Interviewer: A phenylalanine sits on a helix of our target, an XRE family transcriptional regulator from a Candidatus Saccharibacteria bacterium, and a nanobody is modelled against it.

The target sequence is: MNEAKLRKSIGSNLQKARKAKRLTQREVAEAVGLTTNYYATLEQGAAIASVETLYAVFKFLGVKASSIFPDRA

The starting nanobody is: QVQLQESGGGLVQTGGSLRLSCKASGRTSSISTVAWSRQAPGKQREFVASIQMSDGDPYYSGSVKGRFTVSRDNAKETVYLQMNDLKPEDSAVYYCAALAKDYDSPGGRNRNYWGRGTQVTVSS

In silico complex, binder last:
Amino acid sequence: MNEAKLRKSIGSNLQKARKAKRLTQREVAEAVGLTTNYYATLEQGAAIASVETLYAVFKFLGVKASSIFPDRA
Amino acid sequence: QVQLQESGGGLVQTGGSLRLSCKASGRTSSISTVAWSRQAPGKQREFVASIQMSDGDPYYSGSVKGRFTVSRDNAKETVYLQMNDLKPEDSAVYYCAALAKDYDSPGGRNRNYWGRGTQVTVSS
């Protein structure tokens, strides 16, 4: 999977997880120390976050890493 | 609908320890995640740690992993942050947040509920 597809896949999965919890982008961003705009760019696949940032987000949302990161195995 | 109050902050020397508490009250049964964050003057709020209330699964930022421990006491509706080996860069206001259902929201929306914060100051 190329980098752009990876970013979009991760972003889409973050959005799905957030919406399943019925949270706004602002609420997620504030919990993990991001601006709302930056978090929005992550969901859009327009930026790549560090692994640490992505873990903070999905751990806050209470979902497994497999829900966010594409499965390669 | 959920109220949070942090306590346990204070002044401590480098290498010392503090234990923060986040006491939840109100309609606490829907709390799913509690997170700790901190904000030093002039800096952006940063994630510190989180814990899932269902199974106690914790997560830590790299800057605190190995030194801080998050835990829960469901009977007391309290989450703790044990901070060991404190460093001057740990100085900040520490906030807890709870992800919980907003019972006043149509459709069962979730939201964050935030505490007022507690100051931690680590001296050289």

What surrounds that phenylalanine?

Designer: It is Phe60, numbering each chain sequentially, with no antibody scheme. The target's Glu52, Tyr55, Ala56 and Lys59 lead up to it, and the site also covers a stretch from Lys21 to Val32. Every structure and binding effect here is a presumably reasonable computed guess, not a measurement.

Interviewer: The nanobody's Asn112, in CDR3, hydrogen bonds to the backbone of the target's Glu27. Should I expect N112K to leave binding intact, or change it?

Designer: Change it for the worse, by prediction. The mutant finds no reliable placement. Lysine might seem a natural partner for glutamate, but the original bond is to the backbone, and a long, charged side chain may fit poorly there.

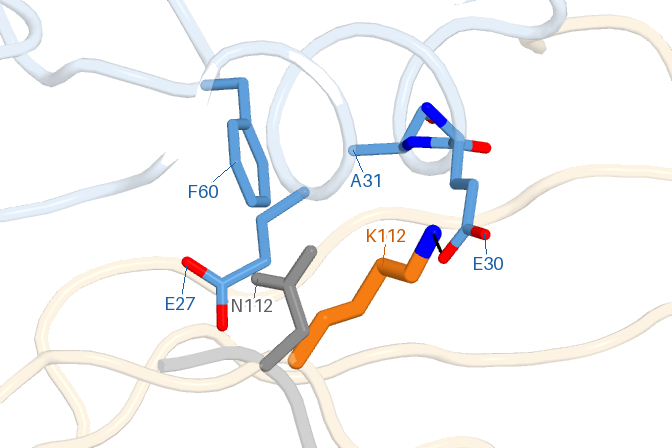
N112K near the target's Glu27 and Phe60, with the old side chain gray, the new one orange and target residues blue. Throughout, dashed lines are the polar contacts of just the one model drawn; only those that persist from model to model count as bonds in the text.

Interviewer: Ser50 in CDR2 grazes the target's Lys59, and Gly107 in CDR3 makes a backbone hydrogen bond to its Arg22. How do S50T and G107T together affect recognition?

Designer: Predicted recognition improves greatly, and this becomes the parent sequence, the one we build on. Thr50 rests against the target's Phe60, while Thr107 keeps the bond to Arg22. The extra methyl group at 50 plausibly suits the aromatic ring, but neither mutation can be credited separately.

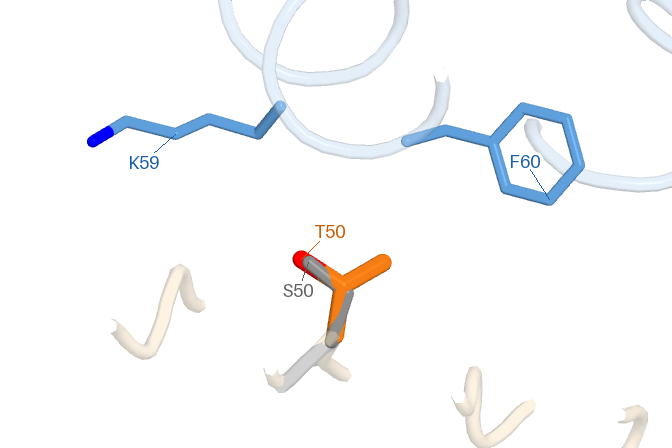
S50T beside the target's Lys59 and Phe60.

Interviewer: Thr33 in CDR1 touches the target's Phe60 and hydrogen bonds to its backbone. I need a binder at least as good as the parent sequence. Does T33F clear that bar?

Designer: No, it is predicted to fall far short, with no dependable binding arrangement. Pairing aromatic rings sounds attractive, but phenylalanine lacks threonine's hydroxyl and probably needs too much room.

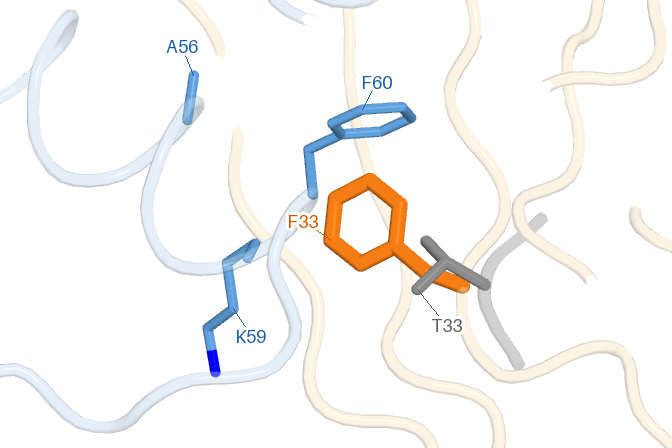
T33F with the target's Ala56, Lys59 and Phe60.

Interviewer: The nanobody's Tyr59, in CDR2, lies against the target's Tyr55, Ala56 and Lys59. Explain what Y59K does.

Designer: It severely impairs predicted binding, and the complex becomes uncertain. A flexible lysine presumably cannot replace a broad ring lying along the helix, and it brings positive charge near the target's own lysine.

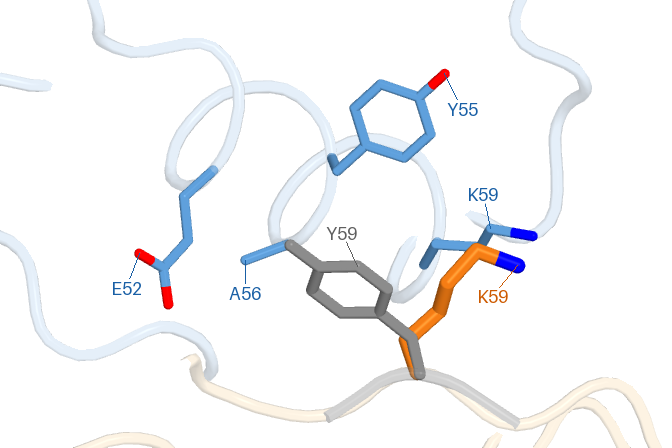
Y59K laid onto the earlier design's pose, near the target's Tyr55, Ala56 and Lys59.

Interviewer: Asn110 in CDR3 contacts the target's Lys21 and Leu23 and hydrogen bonds to the Lys21 backbone. Would N110Y change binding?

Designer: Yes, for the better in the prediction, so it joins the parent sequence. Tyr110 keeps both contacts and bonds to Lys21 backbone to backbone. Its ring probably covers the leucine and the lysine's hydrocarbon stem better. Elsewhere, framework Gln44 gains a hydrogen bond to the target's Gly33 backbone, while the nanobody's Leu99 and Arg109 lean on Lys21 and Arg22 respectively.

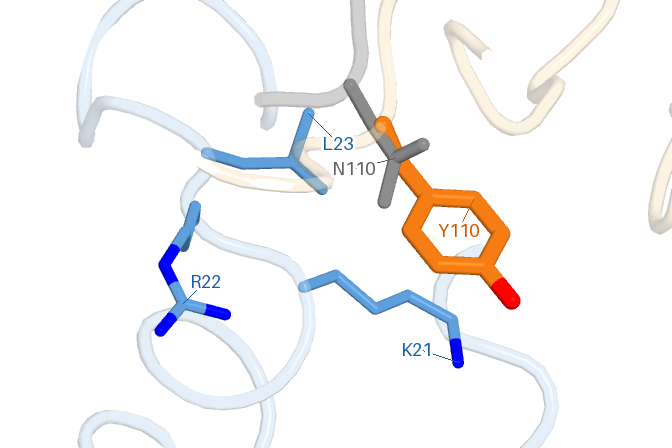
N110Y alongside the target's Lys21, Arg22 and Leu23.

Interviewer: In this parent sequence, Tyr59 also hydrogen bonds to the backbone of the target's Glu52, besides touching Tyr55, Ala56 and Lys59. Help me understand the effect of Y59V on recognition.

Designer: Modelled recognition suffers badly, and no convincing complex emerges. Valine is uncharged, so charge alone is unlikely to explain this position. The ring's reach and its hydroxyl seem to matter.

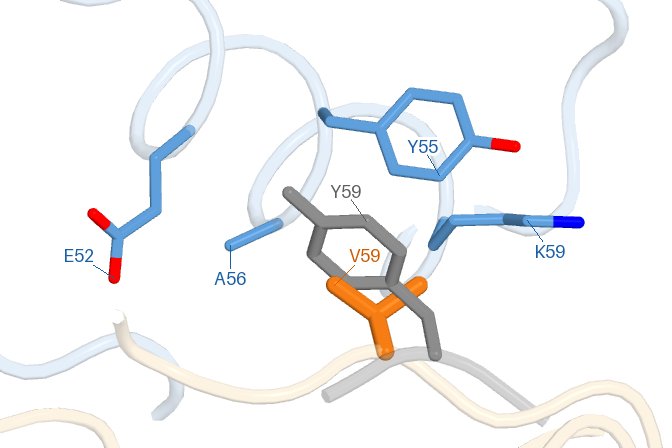
Y59V facing the target's Glu52, Tyr55, Ala56 and Lys59.

Interviewer: Take that same Tyr59 along with Tyr110, which sits on the target's Lys21 and Leu23. Does Y59D with Y110F at least match the parent sequence?

Designer: No, the prediction is far worse, and the nanobody's position is unresolved. Aspartate might pair with the target's Lys59, but it gives up the ring and approaches the acidic Glu52. Losing Tyr59 could explain everything, so Y110F cannot be judged.

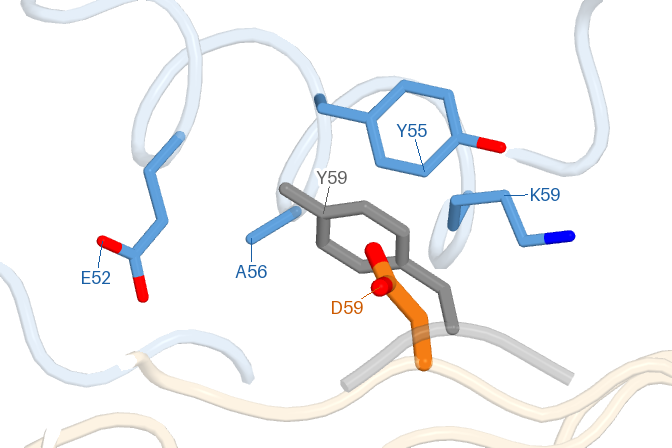
Y59D near the target's Glu52, Tyr55, Ala56 and Lys59.

Interviewer: Back to Asn112 and its bond to the target's Glu27 backbone. What does N112W do?

Designer: It sharply impairs predicted binding, leaving no trustworthy docking. Tryptophan is probably too bulky for the space between the target's Glu27 and Phe60.

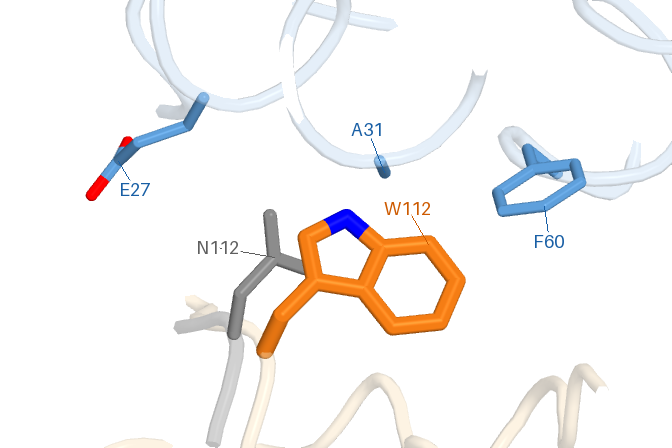
N112W among the target's Glu27, Ala31 and Phe60.

Interviewer: Thr50 now only brushes the target's Lys59 and Phe60, while Leu99 in CDR3 nestles against its Lys21, Leu23 and Phe60. Should I expect T50A with L99G to leave binding intact?

Designer: Expect a large change for the worse, with no settled complex. Glycine would leave a gap in a hydrophobic cluster and may loosen the loop, though alanine at 50 could share the blame.

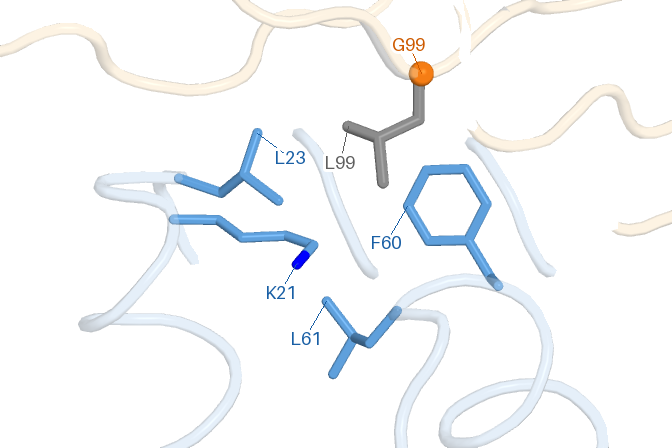
L99G laid onto the earlier design's pose, by the target's Lys21, Leu23 and Phe60.

Interviewer: Leu99 and Thr33 both touch the target's Phe60, the threonine also bonding to its backbone. How is recognition affected by T33V with L99Y?

Designer: It suffers heavily in the prediction, and the placement is unreliable. Valine keeps threonine's shape without its hydroxyl, while tyrosine may overfill the leucine's space. Either could be responsible.

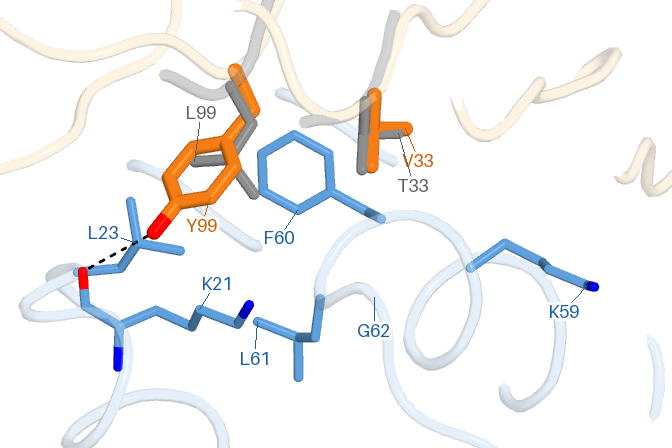
L99Y and T33V around the target's Lys21, Leu23, Phe60 and Leu61.

Interviewer: Suppose only Leu99 changes, in its place against the target's Lys21, Leu23 and Phe60. Does L99R hold up to the parent sequence?

Designer: No, its predicted binding is far poorer, with no clear way to dock. Arginine would push a charge into a greasy patch beside a lysine, which is probably costly.

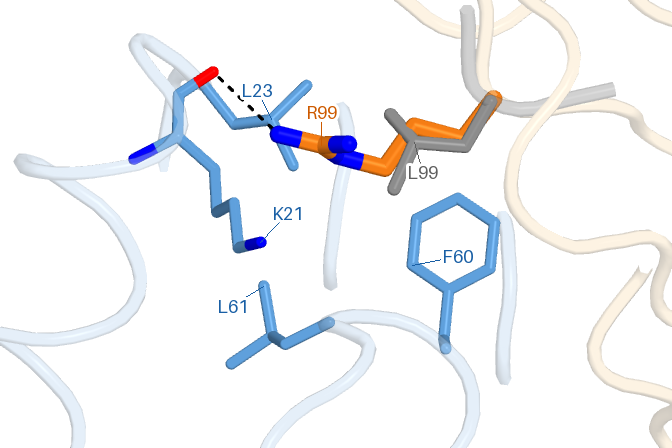
L99R near the target's Lys21, Leu23, Phe60 and Leu61.

Interviewer: Arg109 in CDR3 lies along the target's Arg22 and forms a salt bridge with its Glu27. Explain what R109S does.

Designer: It strongly impairs predicted binding. Ser109 still touches Arg22, and the nanobody's Thr107 gains a hydrogen bond to that residue, but the salt bridge disappears. Serine likely lacks both the reach and the charge this spot favors.

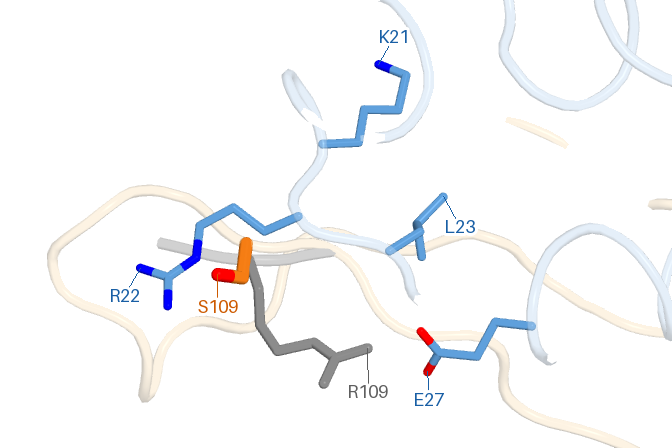
R109S with the target's Arg22 and Glu27.

Interviewer: Next to Arg109, with its Arg22 contact and Glu27 bridge, the nanobody's Gly108 has no steady partner. Would G108V with R109K change binding?

Designer: Yes, predicted binding is much worse. Lys109 touches Arg22 but makes no bridge, despite its charge. Val108 skims the target's Ala20 and Arg22, and the nanobody's Asn112 picks up Phe60. Arginine's flat, extended tip may be needed, or the loop may need glycine's flexibility.

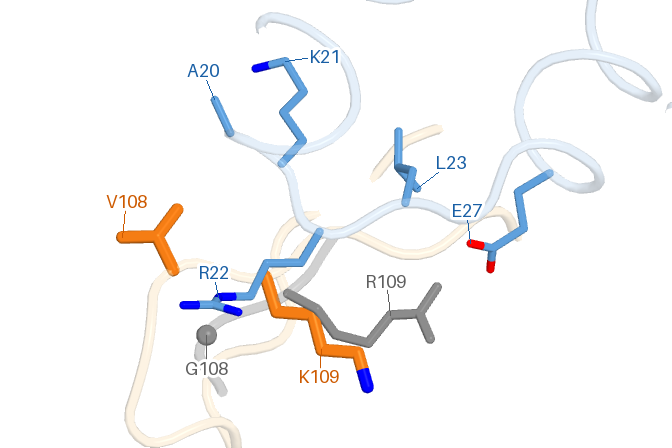
R109K and G108V near the target's Ala20, Arg22 and Glu27.

Interviewer: The parent sequence still has Asn112, bonded to the target's Glu27 backbone. What is the effect of N112I on recognition?

Designer: Predicted recognition improves, and the mutation is carried forward. Ile112 trades the hydrogen bond for packing against the target's Leu23, Glu27 and Phe60. The nanobody's Ala35 and Thr50 also settle onto Phe60, and Leu99 reaches the target's Leu61. Considering lysine and tryptophan too, I infer a hydrophobic nook that takes a medium-sized side chain.

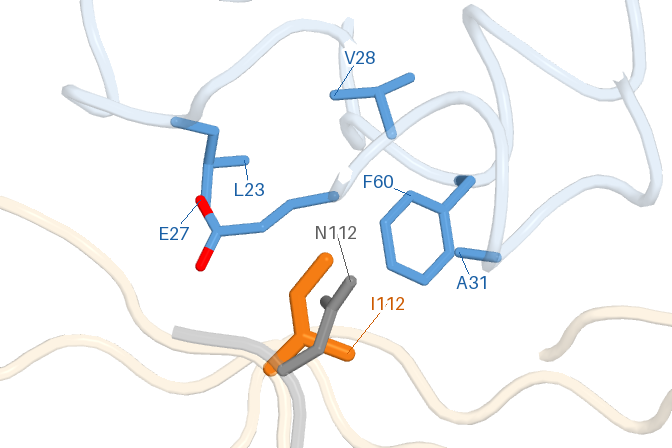
N112I among the target's Leu23, Glu27 and Phe60.

Interviewer: Leu99 now contacts the target's Lys21, Leu23, Phe60 and Leu61. Is L99V at least as good as this parent sequence?

Designer: No, it is predicted to fall short. Val99 retains only Phe60, and the nanobody's Thr50 loses its contact with that ring. Valine is suitably nonpolar but apparently too short to span the patch.

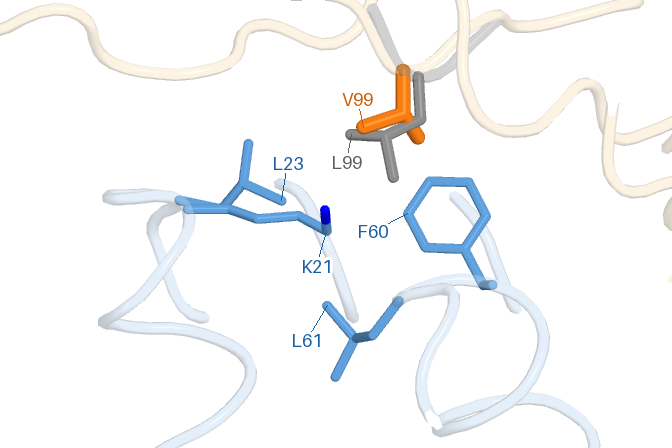
L99V facing the target's Lys21, Leu23, Phe60 and Leu61.

Interviewer: Tyr59 still covers the target's Tyr55, Ala56 and Lys59 and bonds to the Glu52 backbone, while Gly108 has no regular contact. What do Y59I and G108D do together?

Designer: They greatly impair predicted binding. Ile59 keeps Tyr55 and Lys59 but loses Ala56 and the hydrogen bond, and Asp108 just grazes the target's Ala20, Lys21 and Arg22. The nanobody's Thr50 and Gln52 move against the target's Lys59, its Asp57 swaps a salt bridge with that lysine for a backbone hydrogen bond, and framework Phe47 loses the target's Val32. That fits the other tyrosine replacements, though G108D may contribute.

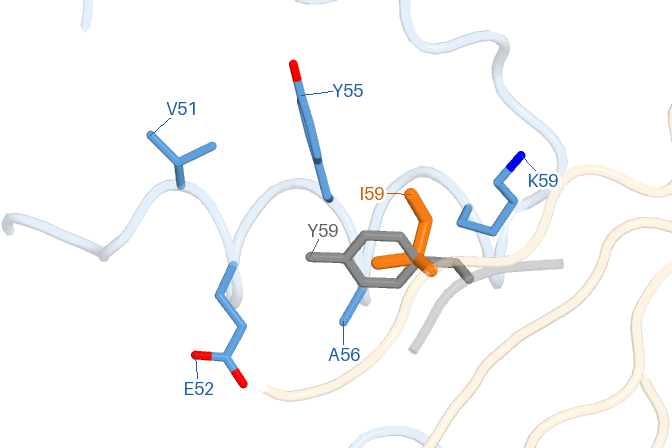
Y59I beside the target's Glu52, Tyr55, Ala56 and Lys59.

Interviewer: Which design comes out best overall?

Designer: The one carrying S50T, G107T, N110Y and N112I. Its predicted binding is far better than the starting nanobody's, and its interface is modelled with confidence.

Its sequence is: QVQLQESGGGLVQTGGSLRLSCKASGRTSSISTVAWSRQAPGKQREFVATIQMSDGDPYYSGSVKGRFTVSRDNAKETVYLQMNDLKPEDSAVYYCAALAKDYDSPTGRYRIYWGRGTQVTVSS

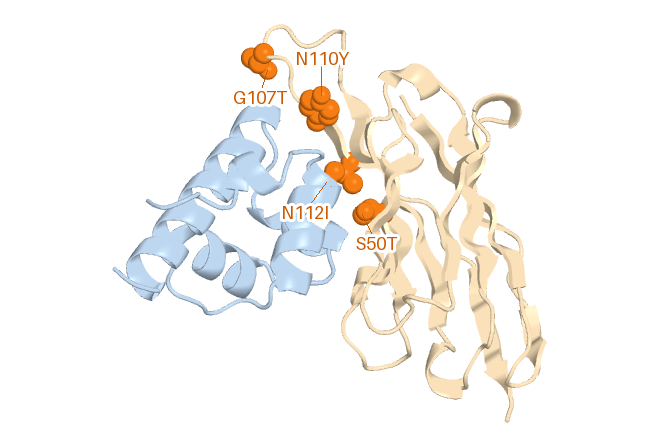
The final complex, with the target pale blue, the nanobody pale orange and side chains that differ from the start as orange spheres.

Interviewer: So what does this target want from a binder?

Designer: The predictions favor a snug hydrophobic fit around the target's Phe60 and Leu23. On the nanobody, that means leucine at 99 and isoleucine at 112, with Ala35 and Thr50 against the ring and Thr33 bonding to its backbone. They favor tyrosine at 59, along the target's helix, and at 110, over Lys21 and Leu23. Arginine is preferred at 109, although in the final model it holds Arg22 by packing and a backbone bond, without the Glu27 bridge, so charge may not be the whole reason. Thr107 also touches Arg22, Gln52 and Asp57 hold the target's Lys59, and framework Phe47 and Trp114 add packing, though those last four residues are untested.

The predictions argue against replacing Tyr59, shortening Leu99 or Arg109, putting positive charge at 99 or 112, and forcing large rings into 33 or 112.